# A nanobody interface with an HPt domain

The target is an HPt domain-containing protein from a Saprospiraceae bacterium.

Target sequence: MDTSIDLHLMRQIVFDDEKLLEEMIGEWIADTESRVIQMDLHFREKNQLIFKNLHDLKTNLSMISCHDLVQKCQLMIDTSVSTEKLMDEKAWSELLHEINQLIEMMKMKIV

Starting nanobody, numbered sequentially rather than by an antibody scheme: QVQLVESGGGLVQAGASLRLSCAASGSFSGILIFSVGWYRQAPGKQRELVAAIQVVFREINYADSVKGRFTISRDRAKNMVYLQMNSLKPEDTAVYYCNFDFWTGGKEYDSWGQGTQVTVSS

Co-folded model of the target and the binder:
């Protein structure tokens, strides 16, 4: 996947303090992992909170400038609005795979 | 804002049929409708679910007391929701409310109509 990470926004928030940056990355990883688990549960249970989860996940993705995944999340929301249909399981699984790859990439930033 | 207006209530004898309509109006841009449904409230009782369509999940739910007698349907193009009520009983006497549950801008909202009276005499 052509997903890229840019830590520029995080570095600005912590004023380039490397210890604080590592802590922020760790918090991002923990939060994003928890969101992915919750999102998948909501998808499997046909829980309408899945749309809130997608919306909120865009914030995590935006923090690391992952604009292609932000757009993918937004497209899934917009498609459901226009069709009144839940996204299919293949599209869902592909999104989760991409987010999990992103999490692993972020873990490498603090190794 | 989505506004709902119910119509089609009235006084009927037991065993008769009625069809309730719910007209939805307002701005639907950017709104994801999760469910549309009918609830009822008899004097001195709590509001209860009668029938609902879970729109995105393609499921329909009925209260046990109305299964086989009532049918909910939706015309998306006209923004209408209907409740066909057959074999009406005095126990069906209530104010019937239309409800939409929807999401917009990252938040969940619901909208209720003013209600329509259904009275079933023996």
């Amino acid at each position: 996947m052509d997903t890229s990470i840019d830590l520029h926004l995080m570095r600005q928030i912590v004023f380039d303090d490397e210890k604080l940056l590592e802590e922020m990355i760790g918090e991002w990883i923990a939060d994003t992992e928890s969101r992915v688990i919750q999102m998948d549960l909501h998808f499997r249970e046909k829980n309408q909170l899945i749309f809130k989860n997608l919306h909120d996940l865009k914030t995590n993705l935006s923090m690391i400038s992952c604009h292609d995944l932000v757009q993918k999340c937004q497209l899934m929301i917009d498609t459901s609005v226009s069709t009144e249909k839940l996204m299919d399981e293949k599209a869902w699984s592909e999104l989760l795979h991409e987010i999990n790859q992103l999490i692993e990439m972020m873990k490498m930033k603090i190794v | 804002q989505v506004q709902l207006v119910e119509s089609g209530g009235g006084l009927v004898q037991a065993g008769a049929s009625l069809r309730l309509s719910c007209a939805a109006s307002g701005s639907f841009s950017g709104i994801l409708i999760f469910s549309v449904g009918w609830y009822r409230q008899a004097p001195g009782k709590q509001r209860e679910l009668v029938a609902a369509i879970q729109v995105v999940f393609r499921e329909i739910n009925y209260a046990d007391s109305v299964k086989g007698r009532f049918t909910i349907s939706r015309d998306r193009a006209k923004n209408m929701v209907y409740l066909q009520m057959n074999s009406l009983k005095p126990e069906d006497t209530a104010v019937y409310y239309c409800n939409f549950d929807f999401w917009t801008g990252g938040k969940e909202y619901d909208s209720w109509g003013q209600g329509t009276q259904v009275t079933v005499s023996s």

All structures and binding changes here are computed predictions, not measurements.

## CDR2 and its neighbouring loops

Round 1 combines p.Phe57Tyr and p.Glu59Ser in CDR2 with p.Gly106Arg in CDR3, and the binder's predicted hold on the target is weaker. Neither the start nor this variant can be placed reliably on the target, so contacts offer no explanation and no single swap can be blamed. The starting design remains the incumbent, the best so far.

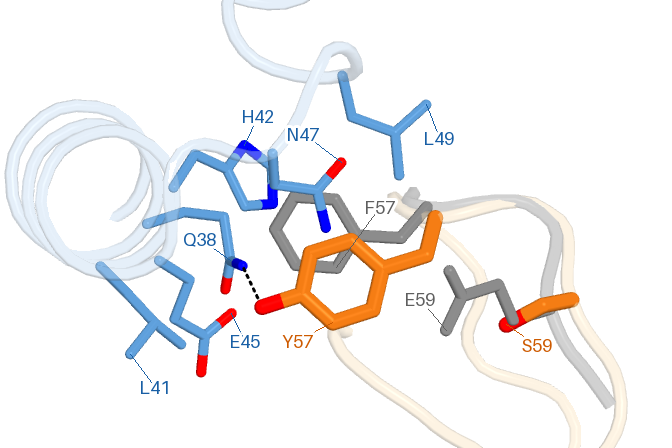
The p.Phe57Tyr and p.Glu59Ser swaps near target His42, Glu45 and Asn47, with the old binder laid onto the new pose (old side chains gray, new ones orange, target residues blue). In every panel, a dashed line is a polar contact in that particular model; a bond that most other predictions lack is treated as absent in the text.

Round 2 tries p.Phe57Trp alone, and the variant shows a predicted gain in affinity. The binder now settles into a defined position. Its Trp57 lies against the target's Lys46, Asn47 and Leu86 and forms a hydrogen bond to the backbone of Lys46. Tryptophan offers a broader ring than phenylalanine plus an NH donor, which probably suits a loop patch that mixes nonpolar surface with exposed backbone. This variant becomes the incumbent.

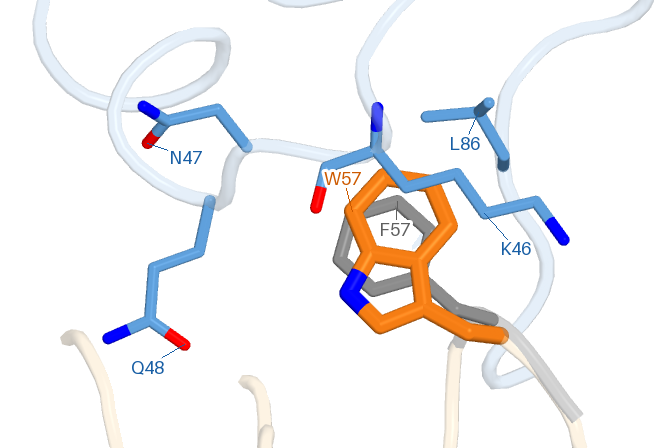
The p.Phe57Trp swap with target Lys46, Asn47, Gln48 and Leu86.

Round 3 pairs p.Phe34Leu in CDR1 with p.Trp103Phe in CDR3, and the predicted change in binding is a large increase. Leu34 keeps its predecessor's contacts with the target's Gln48 and Phe51. Where Trp103 rested on the target's Phe51, His55 and Ile77, Phe103 rests on Phe51 and Lys52. The binder's Val56 also reaches that same Phe51. Smaller hydrophobic side chains may let the loops close around this ring, though the round cannot divide the credit. Both swaps are carried forward.

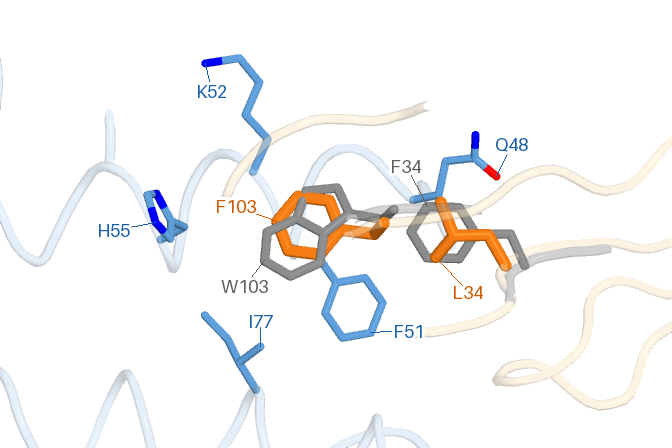
The p.Trp103Phe and p.Phe34Leu swaps with target Gln48, Phe51, Lys52, His55 and Ile77.

Round 4 introduces p.Trp57Asp, after which the binder is predicted to hold on far more loosely than the incumbent. Trp57 was covering the target's Lys46, Asn47, Ile50 and Leu86, and with aspartate the binder's placement becomes uncertain. A short, charged side chain presumably cannot replace that broad ring, even with a lysine nearby. Trp57 stays.

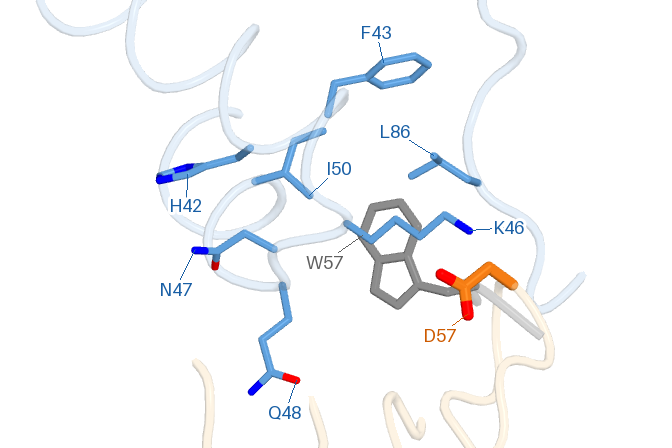
The p.Trp57Asp variant laid onto the earlier pose, near target Lys46, Asn47, Ile50 and Leu86.

Round 5 makes p.Trp57Arg together with p.Gly106Asp, and the binder is expected to bind much more loosely. Before, Trp57 fills its patch and Gly106 only grazes the target's Lys52 and His55; afterwards, no dependable arrangement emerges. Losing the ring is a plausible cause given round 4, but a charge in place of a flexible glycine could also hurt. Neither swap is kept.

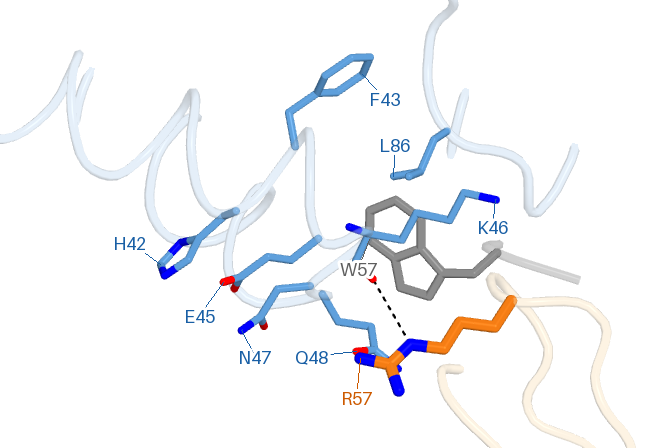
The p.Trp57Arg swap near target Lys46, Asn47, Gln48 and Leu86.

## CDR3 and CDR1

Round 6 tests p.Phe103Ile, and the modelled hold on the target is much weaker. Phenylalanine sits firmly against the target's Phe51 and Lys52, whereas isoleucine merely brushes these and Gln48. The binder's Glu108 also loses its packing against that glutamine. Hydrophobicity alone seems insufficient here: a short, branched side chain lacks the reach and flat face of a ring. The incumbent stands.

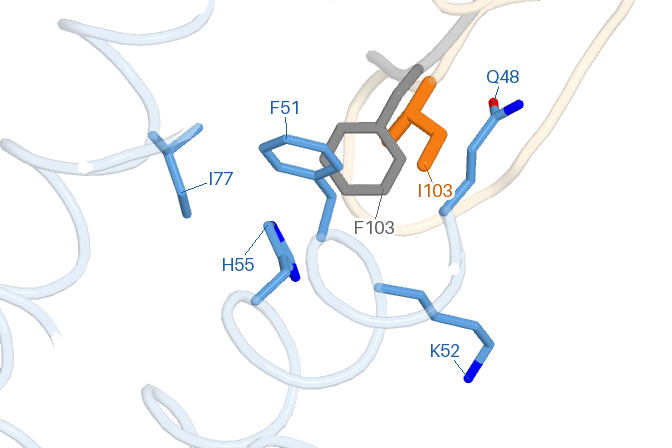
The p.Phe103Ile swap with target Gln48, Phe51, Lys52, His55 and Ile77.

Round 7 places p.Ile33Pro in CDR1, and the variant shows a large predicted loss in affinity. Either residue makes only glancing contact with the target's Glu84, so the visible changes lie elsewhere. The binder's Asp101 and Glu108 lose their hydrogen bonds to the target's Gln48, and Glu108 its packing there too. In exchange, binder Arg76 meets target Thr83, and the backbone of binder Gly105 hydrogen-bonds to target His55. Proline restricts the backbone and lacks an amide hydrogen, so it may reshape CDR1 and shift the whole binder. The swap is dropped.

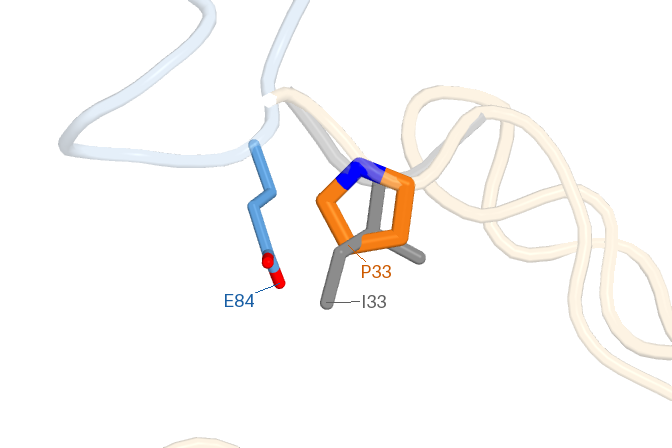
The p.Ile33Pro swap with target Glu84.

Round 8 brings p.Glu108His to CDR3, and the computed change in binding is a large decrease. Glu108 touches and hydrogen-bonds to the target's Gln48, while the histidine variant has no trustworthy placement. Histidine removes a negative charge from the neighbourhood of the target's Lys52 and adds a rigid ring, either of which might be unwelcome. Glu108 is retained.

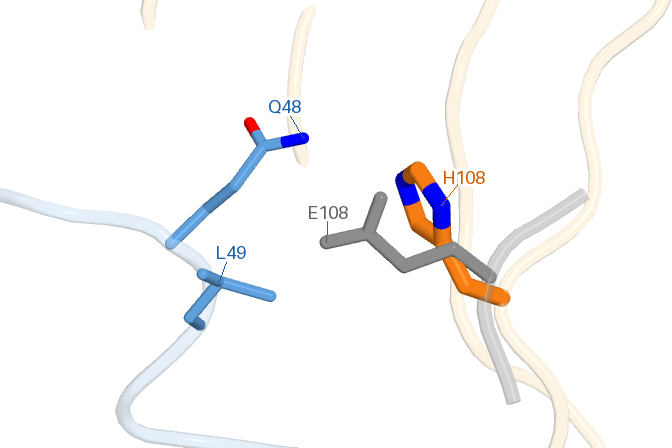
The p.Glu108His variant laid onto the earlier pose, with target Gln48 and Leu49.

Round 9 makes p.Phe102Tyr, also in CDR3, and the binder is predicted to hold on more tightly than the incumbent. Neither residue touches the target consistently, so contacts do not explain the result. The added hydroxyl might help shape the loop, but that is conjecture. The Tyr102 variant becomes the incumbent.

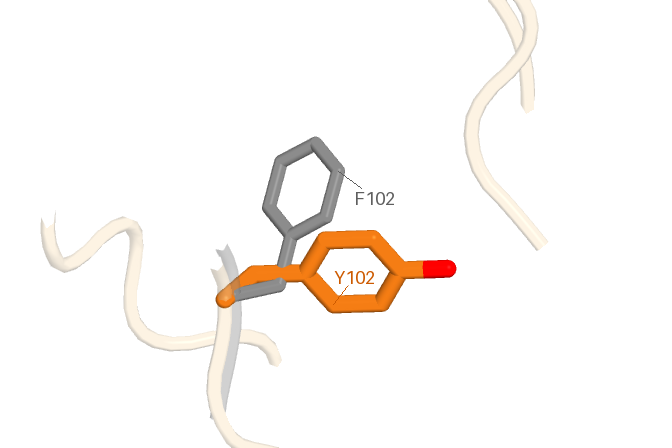
The p.Phe102Tyr swap, with no target residue close enough to draw.

Round 10 repeats p.Phe103Ile, now beside Tyr102, and the binder is expected to bind far more loosely. The ring's contacts with the target's Phe51 and Lys52 give way to an unresolved binding position. The same outcome in two backgrounds strengthens the inference that this site needs an aromatic face. Phe103 stays.

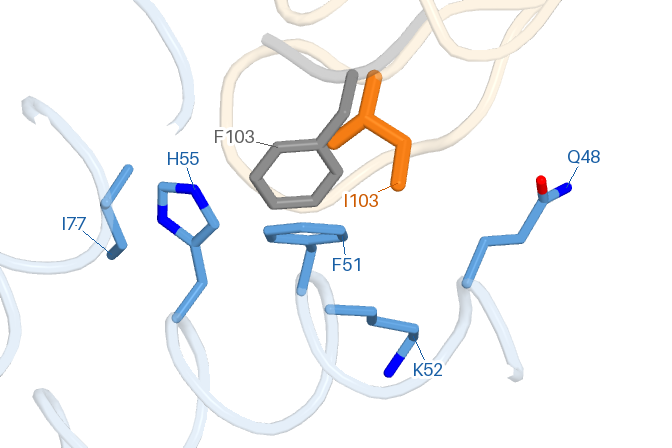
The p.Phe103Ile swap with target Gln48, Phe51, Lys52, His55 and Ile77.

## The edges of the contact surface

Round 11 combines p.Ile31Thr and p.Ile33Phe in CDR1 with p.Glu108Asp in CDR3, and the predicted hold on the target is stronger. Binder positions 31 and 33 still only skim the target's Val81 and Glu84, respectively. The shorter Asp108 gives up the contact and hydrogen bond with the target's Gln48 and lightly meets Leu49 and Lys52 instead. The binder's Asp101 loses its bond to that glutamine as well.

Meanwhile, binder Leu32 gains contact with target Glu84, binder Trp57 regains target Leu86, and binder Glu59 meets target Lys46. The binder appears to reseat toward the target's loops, trading hydrogen bonds for packing. No swap is isolated here, and all three enter the incumbent.

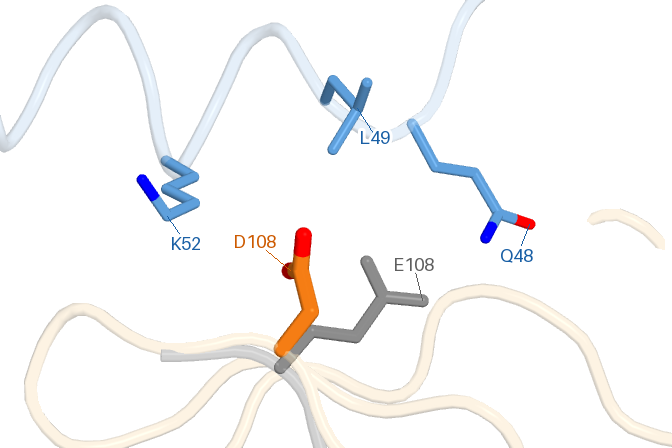
The p.Glu108Asp swap with target Gln48, Leu49 and Lys52.

Round 12 tries p.Phe33Glu, and the variant shows a large computed loss in affinity. Phe33 has a faint contact with the target's Glu84, and glutamate has no lasting contact at all. So small a difference hardly explains the outcome. The two acids may repel, or CDR1 may need a bulky hydrophobic residue here to keep its shape, which would also fit the proline result. Phe33 stays.

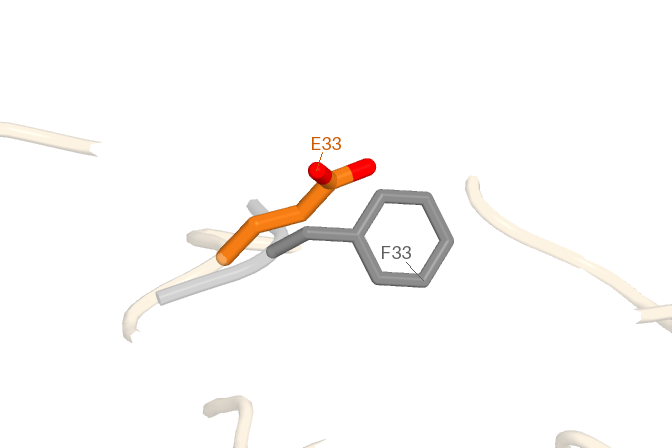
The p.Phe33Glu swap, with the old binder laid onto the new pose and no target residue close enough to draw.

Round 13 reverses an earlier swap with p.Asp108Glu, and the predicted change in binding is a decrease. Glutamate trades light contacts with the target's Leu49 and Lys52 for renewed packing and a hydrogen bond at Gln48. Across the interface, however, binder Leu32 comes away from target Glu84. The shorter acid seems to allow better overall seating, which suggests that it contributed in round 11. An extra hydrogen bond need not improve a design, and Asp108 is kept.

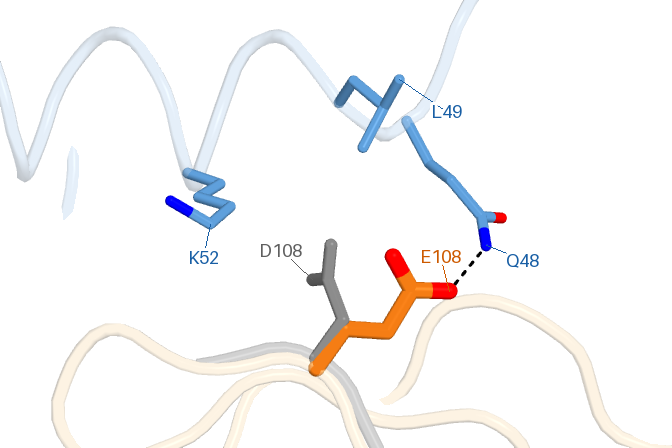
The p.Asp108Glu swap with target Gln48, Leu49 and Lys52.

## Side chains facing Phe51 and Lys85 of the target

Round 14 restores the starting residue with p.Phe103Trp, and the binder is predicted to hold on far more loosely than the incumbent. Phe103 now lies against the target's Phe51, Lys52 and His55. Tryptophan keeps Phe51 and His55 but exchanges Lys52 for Ile77. Taken with the isoleucine rounds, this points to a site that suits a single flat ring, with the double ring probably too bulky to sit the same way. It also suggests that Phe103 supplied part of the gain in round 3. The incumbent is unchanged.

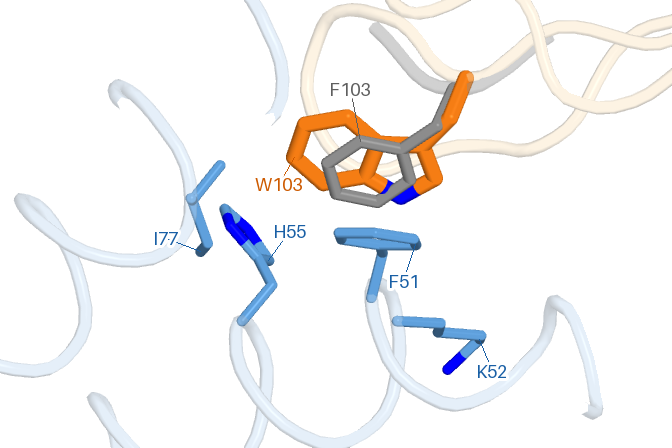
The p.Phe103Trp swap with target Phe51, Lys52, His55 and Ile77.

Round 15 makes p.Arg58Gly in CDR2, and the binder is expected to bind much more loosely. Arg58 lies along the target's Lys85 even though both are positively charged, and with glycine the complex cannot be modelled with confidence. The long side chain's packing may outweigh the repulsion, or glycine may loosen the loop that presents Trp57. A pairing of like charges is therefore not automatically worth removing. Arg58 stays.

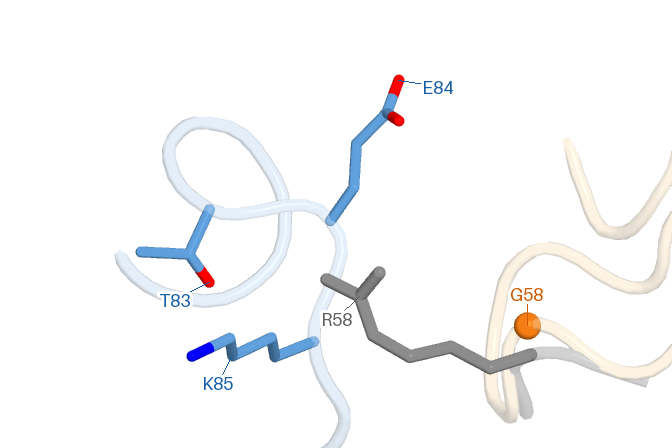
The p.Arg58Gly variant laid onto the earlier pose, with target Thr83, Glu84 and Lys85.

Round 16 puts p.Leu34Gln in CDR1, and the modelled hold on the target is far weaker. Leu34 nestles against the target's Gln48 and Phe51, while the glutamine variant finds no convincing position. The two side chains are similar in size, so polarity is the likelier problem: an amide is costly to bury against a phenyl ring. Leu34 is retained.

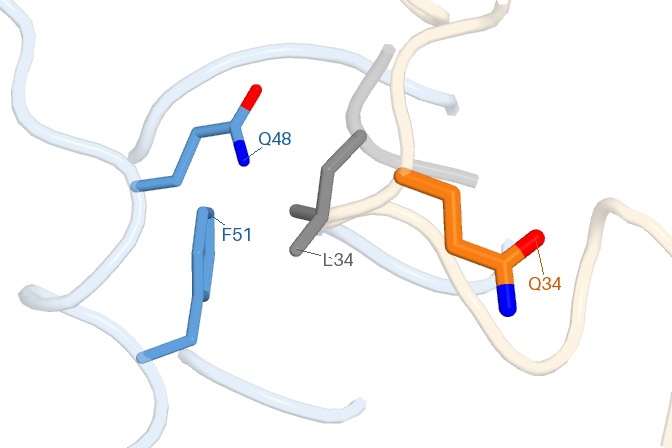
The p.Leu34Gln variant laid onto the earlier pose, with target Gln48 and Phe51.

## The interface as a whole

The best design is the incumbent from round 11. It carries p.Ile31Thr, p.Ile33Phe, p.Phe34Leu, p.Phe57Trp, p.Phe102Tyr, p.Trp103Phe and p.Glu108Asp. Its interface is modelled with confidence, and it is predicted to bind far better than the start.

Its sequence: QVQLVESGGGLVQAGASLRLSCAASGSFSGTLFLSVGWYRQAPGKQRELVAAIQVVWREINYADSVKGRFTISRDRAKNMVYLQMNSLKPEDTAVYYCNFDYFTGGKDYDSWGQGTQVTVSS

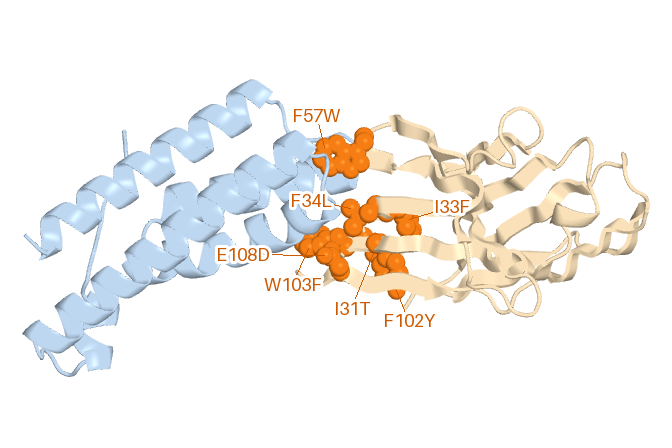
The whole final complex, with the target pale blue, the binder pale orange and the side chains that differ from the start as orange spheres.

The predictions favor a hydrophobic cluster around the target's helical Phe51, formed by the binder's Leu32, Leu34, Val56 and Phe103. Position 34 does well with leucine, and position 103 prefers phenylalanine to either isoleucine or tryptophan.

On the target's loops, they favor a broad tryptophan ring at binder position 57, covering Lys46, Asn47 and Leu86, and the long Arg58 alongside the target's Lys85. Salt bridges complete the modelled surface, from binder Glu59 to target Lys46 and from framework Arg74 and Arg76 to target Glu84, although no round tests these separately. At the margins, the preferred binder residues are a bulky hydrophobe at 33, tyrosine at 102 and the short acid aspartate at 108.

The predictions argue against proline or glutamate at binder position 33, a polar amide at 34, a charged replacement for Trp57, glycine at 58 and histidine at 108. They also discourage pursuing a hydrogen bond to the target's Gln48 at the expense of packing elsewhere.